User: Which surface does this nanobody cover on its target, a transposase IS111A/IS1328/IS1533 N-terminal domain-containing protein from a termite gut metagenome?

Target: MKKIIMGMDVSKQSVDVCVIFGDDILLEKQISNTISCIESFLQSFLKKHSFSVSDVLVCAEYTGKYTYPLCPSCRKVGVDLWLEPLRY

Starting nanobody: QVKLEESGGGLVQAGGSLRLSCAASGRSISTYVMGWFRQTPGKERELVAAISASGGRTHYADSVKGRFTISRDNAKSTVYLQMNSLKPEDTAVYYCAAMRFRGFSVYWGPGTQVTVSS

Structure prediction before any mutation:
Amino acid sequence: MKKIIMGMDVSKQSVDVCVIFGDDILLEKQISNTISCIESFLQSFLKKHSFSVSDVLVCAEYTGKYTYPLCPSCRKVGVDLWLEPLRY
Amino acid sequence: QVKLEESGGGLVQAGGSLRLSCAASGRSISTYVMGWFRQTPGKERELVAAISASGGRTHYADSVKGRFTISRDNAKSTVYLQMNSLKPEDTAVYYCAAMRFRGFSVYWGPGTQVTVSS
Repeated sequence: MKKIIMGMDVSKQSVDVCVIFGDDILLEKQISNTISCIESFLQSFLKKHSFSVSDVLVCAEYTGKYTYPLCPSCRKVGVDLWLEPLRY
Repeated sequence: QVKLEESGGGLVQAGGSLRLSCAASGRSISTYVMGWFRQTPGKERELVAAISASGGRTHYADSVKGRFTISRDNAKSTVYLQMNSLKPEDTAVYYCAAMRFRGFSVYWGPGTQVTVSS
């Protein structure tokens, strides 16, 4: 059951992360848009807050090549990823 | 700013059905991912179902899959949750949410109570 909605606003070099738990923001952070940084953030977040991978839904709008690190990072950690099609 | 208002909650016997509605005003929800969450006292709010802006993609919690159906009518700015084969475990406050992930924003409704008696 998803308790964590983790929004990721992906840019060329960075990802702005906003984590919703309940009706409040639990965390806001900017990280580098690399596989290693995203993977490390996800693993660190899960451990620090004692959540399992099944508690988390990572959400982002698809931005083409800039989303390339996000998919493999989520797959490696085992969190579900919702990629919303870009609505221009 | 999006304002959300849920309706359709109430008391129902186990095995029964309810249809929740979430009416949106202020701004169009046509570009938002819409979701239904639920919360019991003393527990965390949990995602029940979500539907893409176009309506072409849906997600369901494993506990409701096959029983609940999320749908949307963008022309009416309304989102629905059809709840069938209700169980006492489905008893909760149900919240509608409008979510956008670029420039991240979430709007919540005040919630509607669903109570399933055995």

Advisor: It covers mostly strands, including target Ile5, Gly7, Cys18, Ile20, Cys59 and Trp82, while its framework also reaches loop residues such as target Lys2 and Gly22. Every structure and binding outcome here is computed rather than measured. Numbering is sequential along each chain, without an antibody scheme.

User: Choose one label for the binder mutation R102K: beneficial, detrimental or neutral.

Advisor: Neutral, by prediction. In CDR3, binder Arg102 rests against target Glu61. Lysine keeps that contact, adding a backbone hydrogen bond to it and a salt bridge with target Asp9. These bring no clear advantage, so the starting design remains the running best.

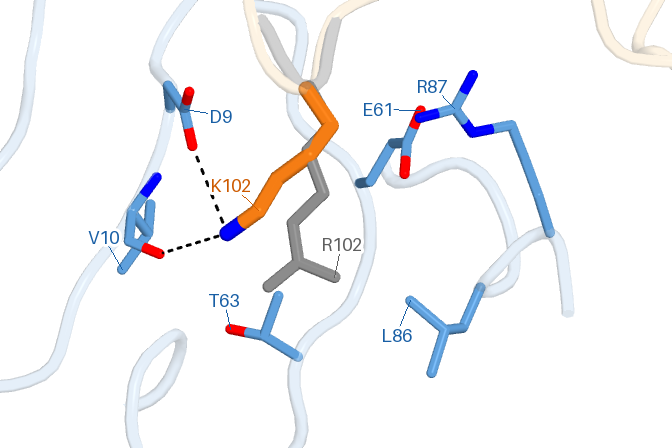
R102K near target Asp9 and Glu61, with the old side chain gray, the new one orange and target residues blue. Each close-up shows one of several predicted models, with close polar atoms joined by dashes; some don't hold up in repeat predictions, and the text doesn't count them.

User: Assess whether R57L damages binding.

Advisor: It doesn't; predicted binding improves. In CDR2, binder Arg57 lies against target Trp82 and hydrogen-bonds to the backbone of target Leu83. Leucine gives up the bond but keeps the ring contact, which may suit a compact, nonpolar side chain better. R57L is carried forward.

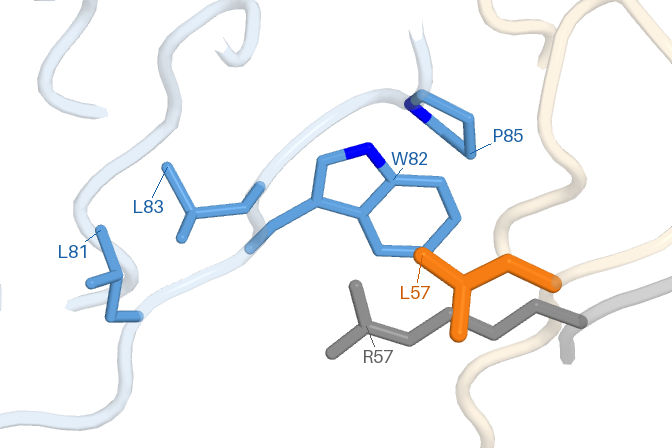
R57L beside target Trp82 and Leu83.

User: Would V106F disrupt binding?

Advisor: No, it is predicted to enhance binding. Binder Val106 in CDR3 touches target Ile20, and phenylalanine reaches Cys18 as well. Nearby, binder Phe101 gains target Ile5 and Gly7, while binder Phe104 trades target Ile20 for Met8. The larger ring probably fills out this hydrophobic patch. V106F joins R57L in the running best.

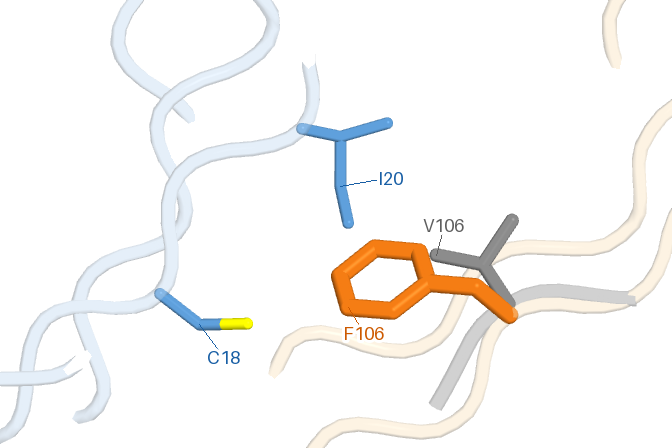
V106F beside target Cys18 and Ile20.

User: Does the F104E mutant bind more tightly or more loosely than the running best?

Advisor: Far more loosely, in the prediction. Binder Phe104 in CDR3 spreads across target Gly7, Met8, Asp9, Asp16, Val17 and Cys18. The mutant has no reliable placement, plausibly because glutamate removes the ring and brings negative charge near the aspartates. Phenylalanine stays.

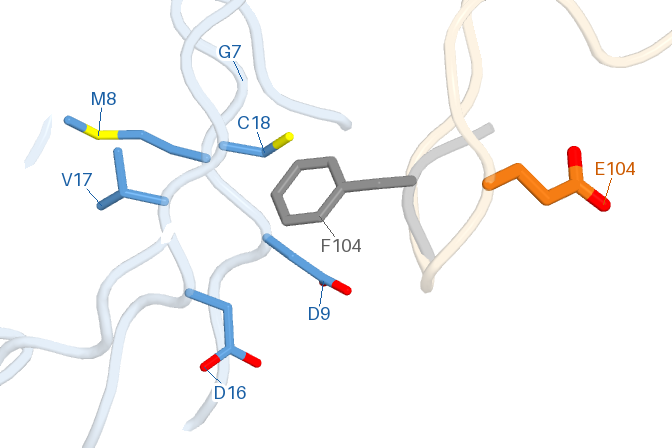
F104E laid onto the earlier design's pose, near target Gly7, Asp9, Asp16 and Cys18.

User: S30D would impair recognition of the target. True?

Advisor: Not true; predicted recognition stays steady. Binder Ser30 in CDR1 only grazes target Arg87, and aspartate does the same, perhaps too peripheral for the opposite charges to help. The mutation is not kept.

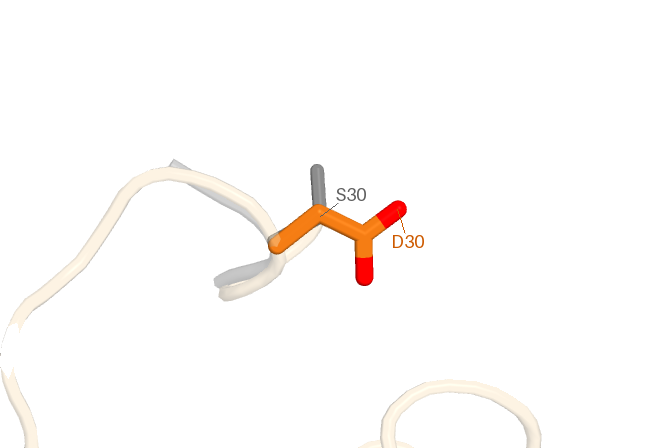
S30D, with no target residue close enough to be drawn.

User: Is A50K beneficial, detrimental or neutral?

Advisor: Strongly detrimental, as modelled. Binder Ala50 in CDR2 sits against target Trp82, and with lysine no dependable complex emerges. A long, charged chain probably cannot fit where a methyl group does, so alanine remains.

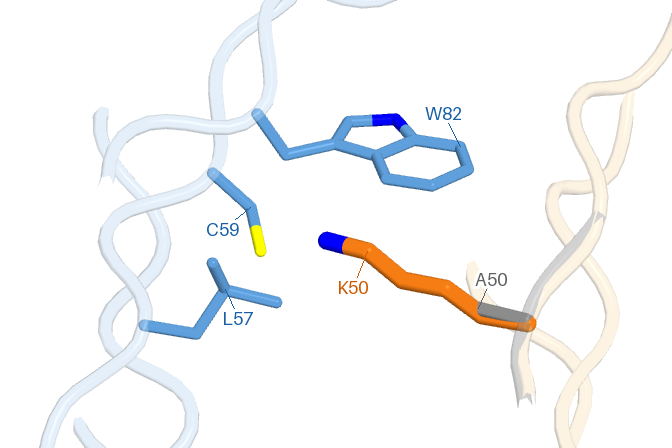
A50K laid onto the earlier design's pose, near target Leu57, Cys59 and Trp82.

User: Assess whether I51L damages binding.

Advisor: It doesn't; computed binding is stable. Either side chain at this CDR2 position hardly meets target Trp82. Binder His59 gains a contact with target Lys2 without evident benefit, and the running best is unchanged.

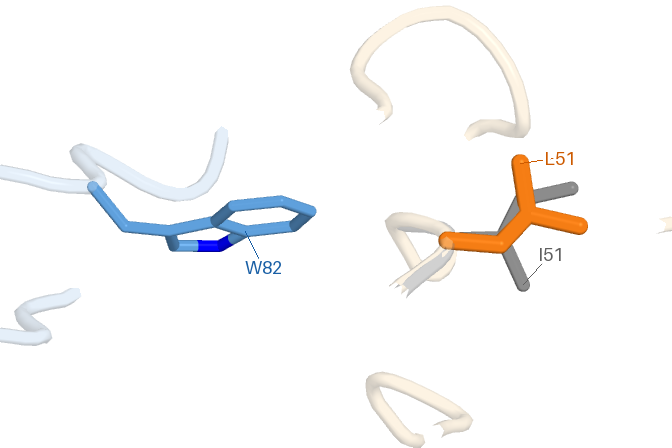
I51L near target Trp82.

User: Would I51P disrupt binding?

Advisor: Yes, predicted binding is severely disrupted. Binder Ile51 has little contact with target Trp82 to lose, yet the mutant cannot be placed with confidence. Since leucine is tolerated, the likely cause is proline's constrained backbone and missing amide hydrogen distorting CDR2. Isoleucine is retained.

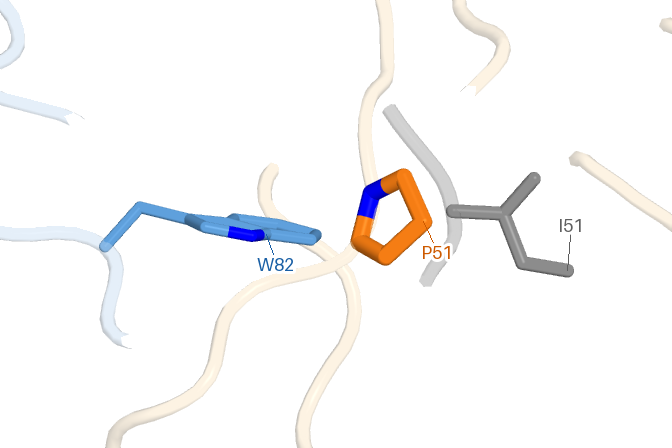
I51P laid onto the earlier design's pose, near target Trp82.

User: Does S52F make binding tighter or looser?

Advisor: Much looser, by prediction. Binder Ser52 in CDR2 touches target Trp82, and phenylalanine extends to Leu83 and Glu84 too. Binder His59 gains target Leu57, but binder Val33 loses target Glu84. The bulk may shift its neighbours out of position despite the added contacts, and the mutation is dropped.

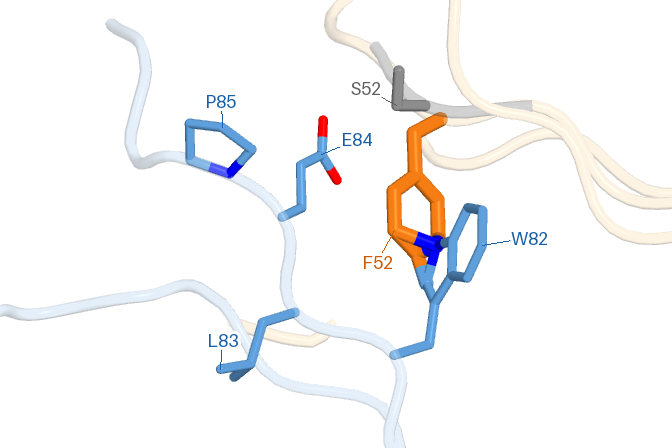
S52F beside target Trp82, Leu83 and Glu84.

User: T58N would impair recognition. True?

Advisor: Not true; recognition is expected to hold. Binder Thr58 in CDR2 merely brushes target Trp82, as does asparagine, so this polar exchange seems to matter little. The running best keeps threonine.

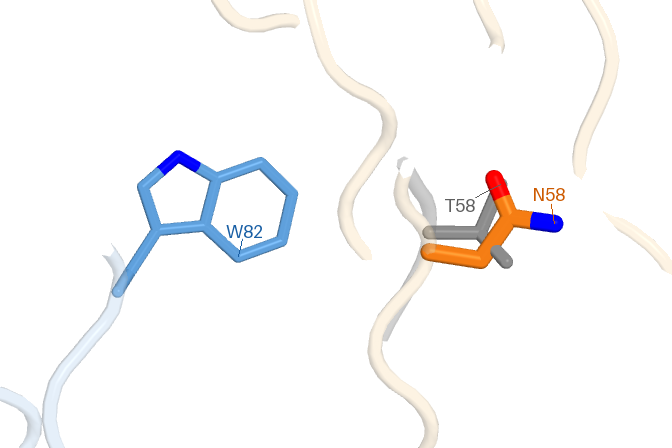
T58N near target Trp82.

User: Which label fits L57F: beneficial, detrimental or neutral?

Advisor: Detrimental, by a wide predicted margin. Phenylalanine meets target Trp82 just as binder Leu57 does, while binder Thr31 loses its contact with target Arg87. A broad, rigid ring may fit less easily than leucine or flexible arginine, though the contacts don't fully explain so large a drop. Leucine stays.

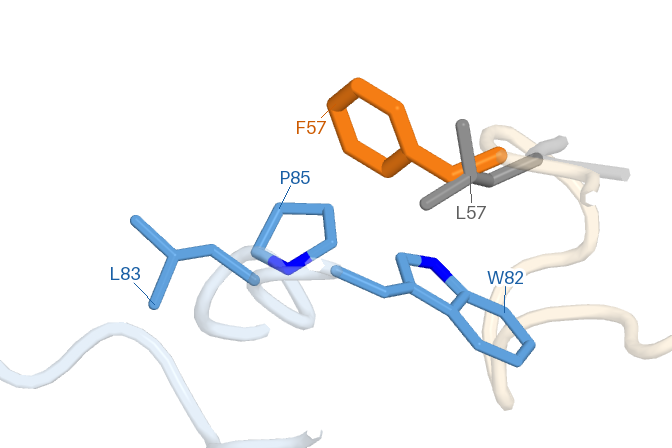
L57F beside target Trp82, Leu83 and Pro85.

User: Assess whether S52T damages binding.

Advisor: It does; modelled binding suffers greatly. Threonine keeps binder Ser52's contact with target Trp82 and adds Glu84, while binder Leu47 gains target Ile5 and binder His59 gains target Leu57. Those gains don't explain the result, but together with S52F it suggests little tolerance for anything larger than serine, which remains.

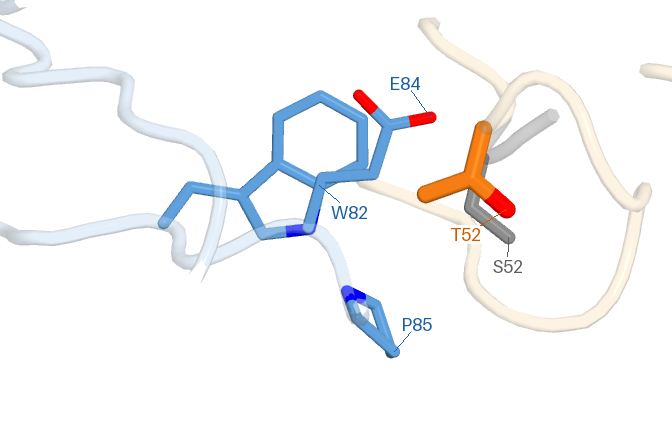
S52T beside target Trp82 and Glu84.

User: Would V33I disrupt binding?

Advisor: Yes, the predicted disruption is large. Binder Val33 in CDR1 nestles against target Trp82 and Glu84, whereas the isoleucine mutant finds no convincing bound arrangement. Even one extra carbon may overcrowd this spot, so valine is retained.

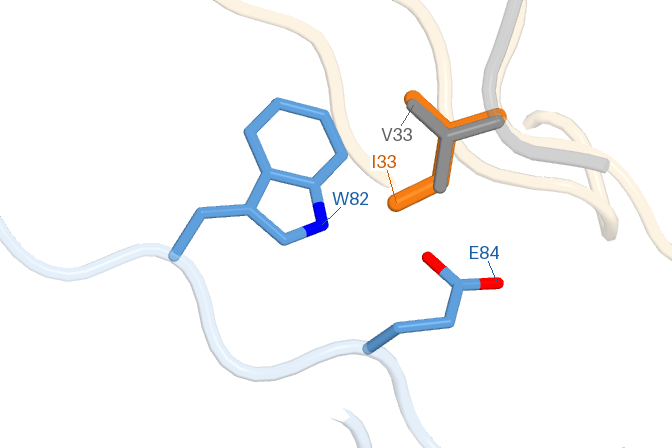
V33I near target Trp82 and Glu84.

User: Does the G103K mutant bind more tightly or more loosely than the running best?

Advisor: Far more loosely, as computed. Binder Gly103 in CDR3 makes a backbone hydrogen bond to target Asp9, which lysine scarcely reaches. Binder Phe101 also loses target Ile5 and Gly7, and binder Glu44 loses its packing against target Lys3. Glycine probably permits a loop shape that lysine cannot, and it stays.

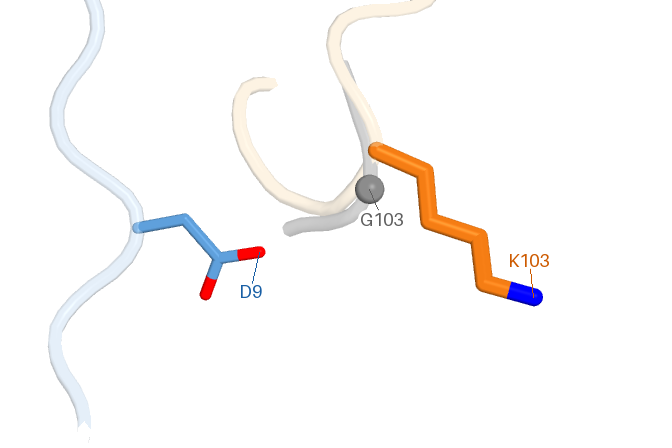
G103K near target Asp9.

User: F101T would impair recognition. True?

Advisor: True, predicted recognition is badly impaired. Binder Phe101 in CDR3 covers target Ile5, Gly7, Cys59 and Ala60, and with threonine the binder's position becomes uncertain. A short, polar side chain presumably cannot span that nonpolar surface. The mutation is not carried forward.

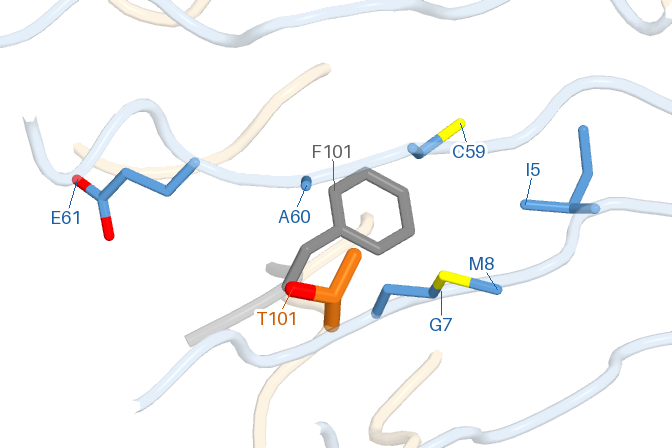
F101T laid onto the earlier design's pose, near target Ile5, Gly7, Cys59 and Ala60.

User: Choose a label for L57P: beneficial, detrimental or neutral.

Advisor: Neutral, in the prediction. Proline gives up most of binder Leu57's contact with target Trp82, while binder Ser52 gains a hydrogen bond to target Glu84, which may compensate. The running best keeps leucine.

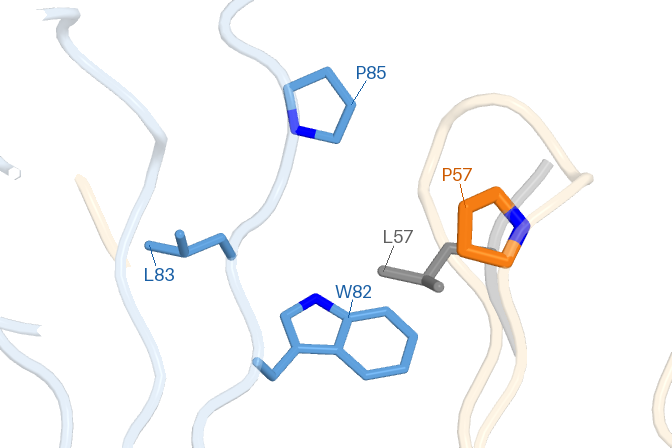
L57P near target Trp82, Leu83 and Pro85.

User: Which design is best overall, and what does this target want from a binder?

Advisor: The best is R57L+V106F, predicted to be far better than the start, with a confidently modelled interface.

Final nanobody: QVKLEESGGGLVQAGGSLRLSCAASGRSISTYVMGWFRQTPGKERELVAAISASGGLTHYADSVKGRFTISRDNAKSTVYLQMNSLKPEDTAVYYCAAMRFRGFSFYWGPGTQVTVSS

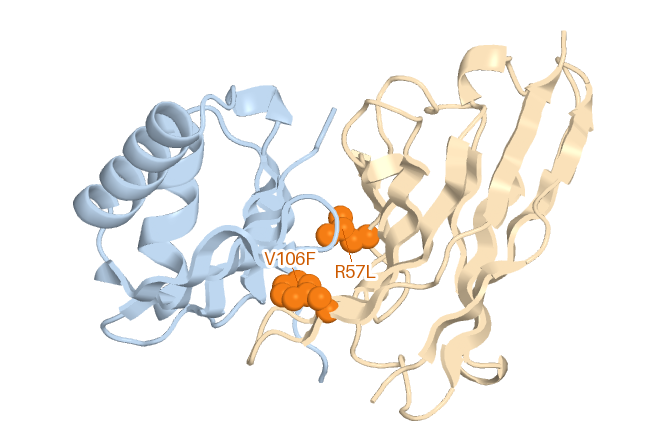
The whole final complex, with the target pale blue, the binder pale orange and the R57L+V106F side chains as orange spheres.

The predictions favor aromatic CDR3 side chains over the target's strands: binder Phe101 on target Ile5, Gly7, Cys59 and Ala60, binder Phe104 across target Gly7 to Asp9 and Asp16 to Cys18, and binder Phe106 on target Cys18 and Ile20. Among these rings, they favor keeping binder Gly103 and its backbone bond to target Asp9.

Around target Trp82, they favor compact side chains: binder Val33, Ala50 and Ser52, with leucine or proline at position 57. Framework contacts, such as binder Leu47's backbone bond with target Lys2 and binder Glu44's salt bridge with target Lys3, extend the interface, though no mutant tests them. Binder positions 30, 51, 58 and 102 accept mild substitutions without predicted gain.

The changes to avoid, by these predictions, are enlarging binder residues 33, 50 or 52, placing phenylalanine at 57, proline at 51 or lysine at 103, and exchanging the rings at 101 or 104 for polar or charged side chains.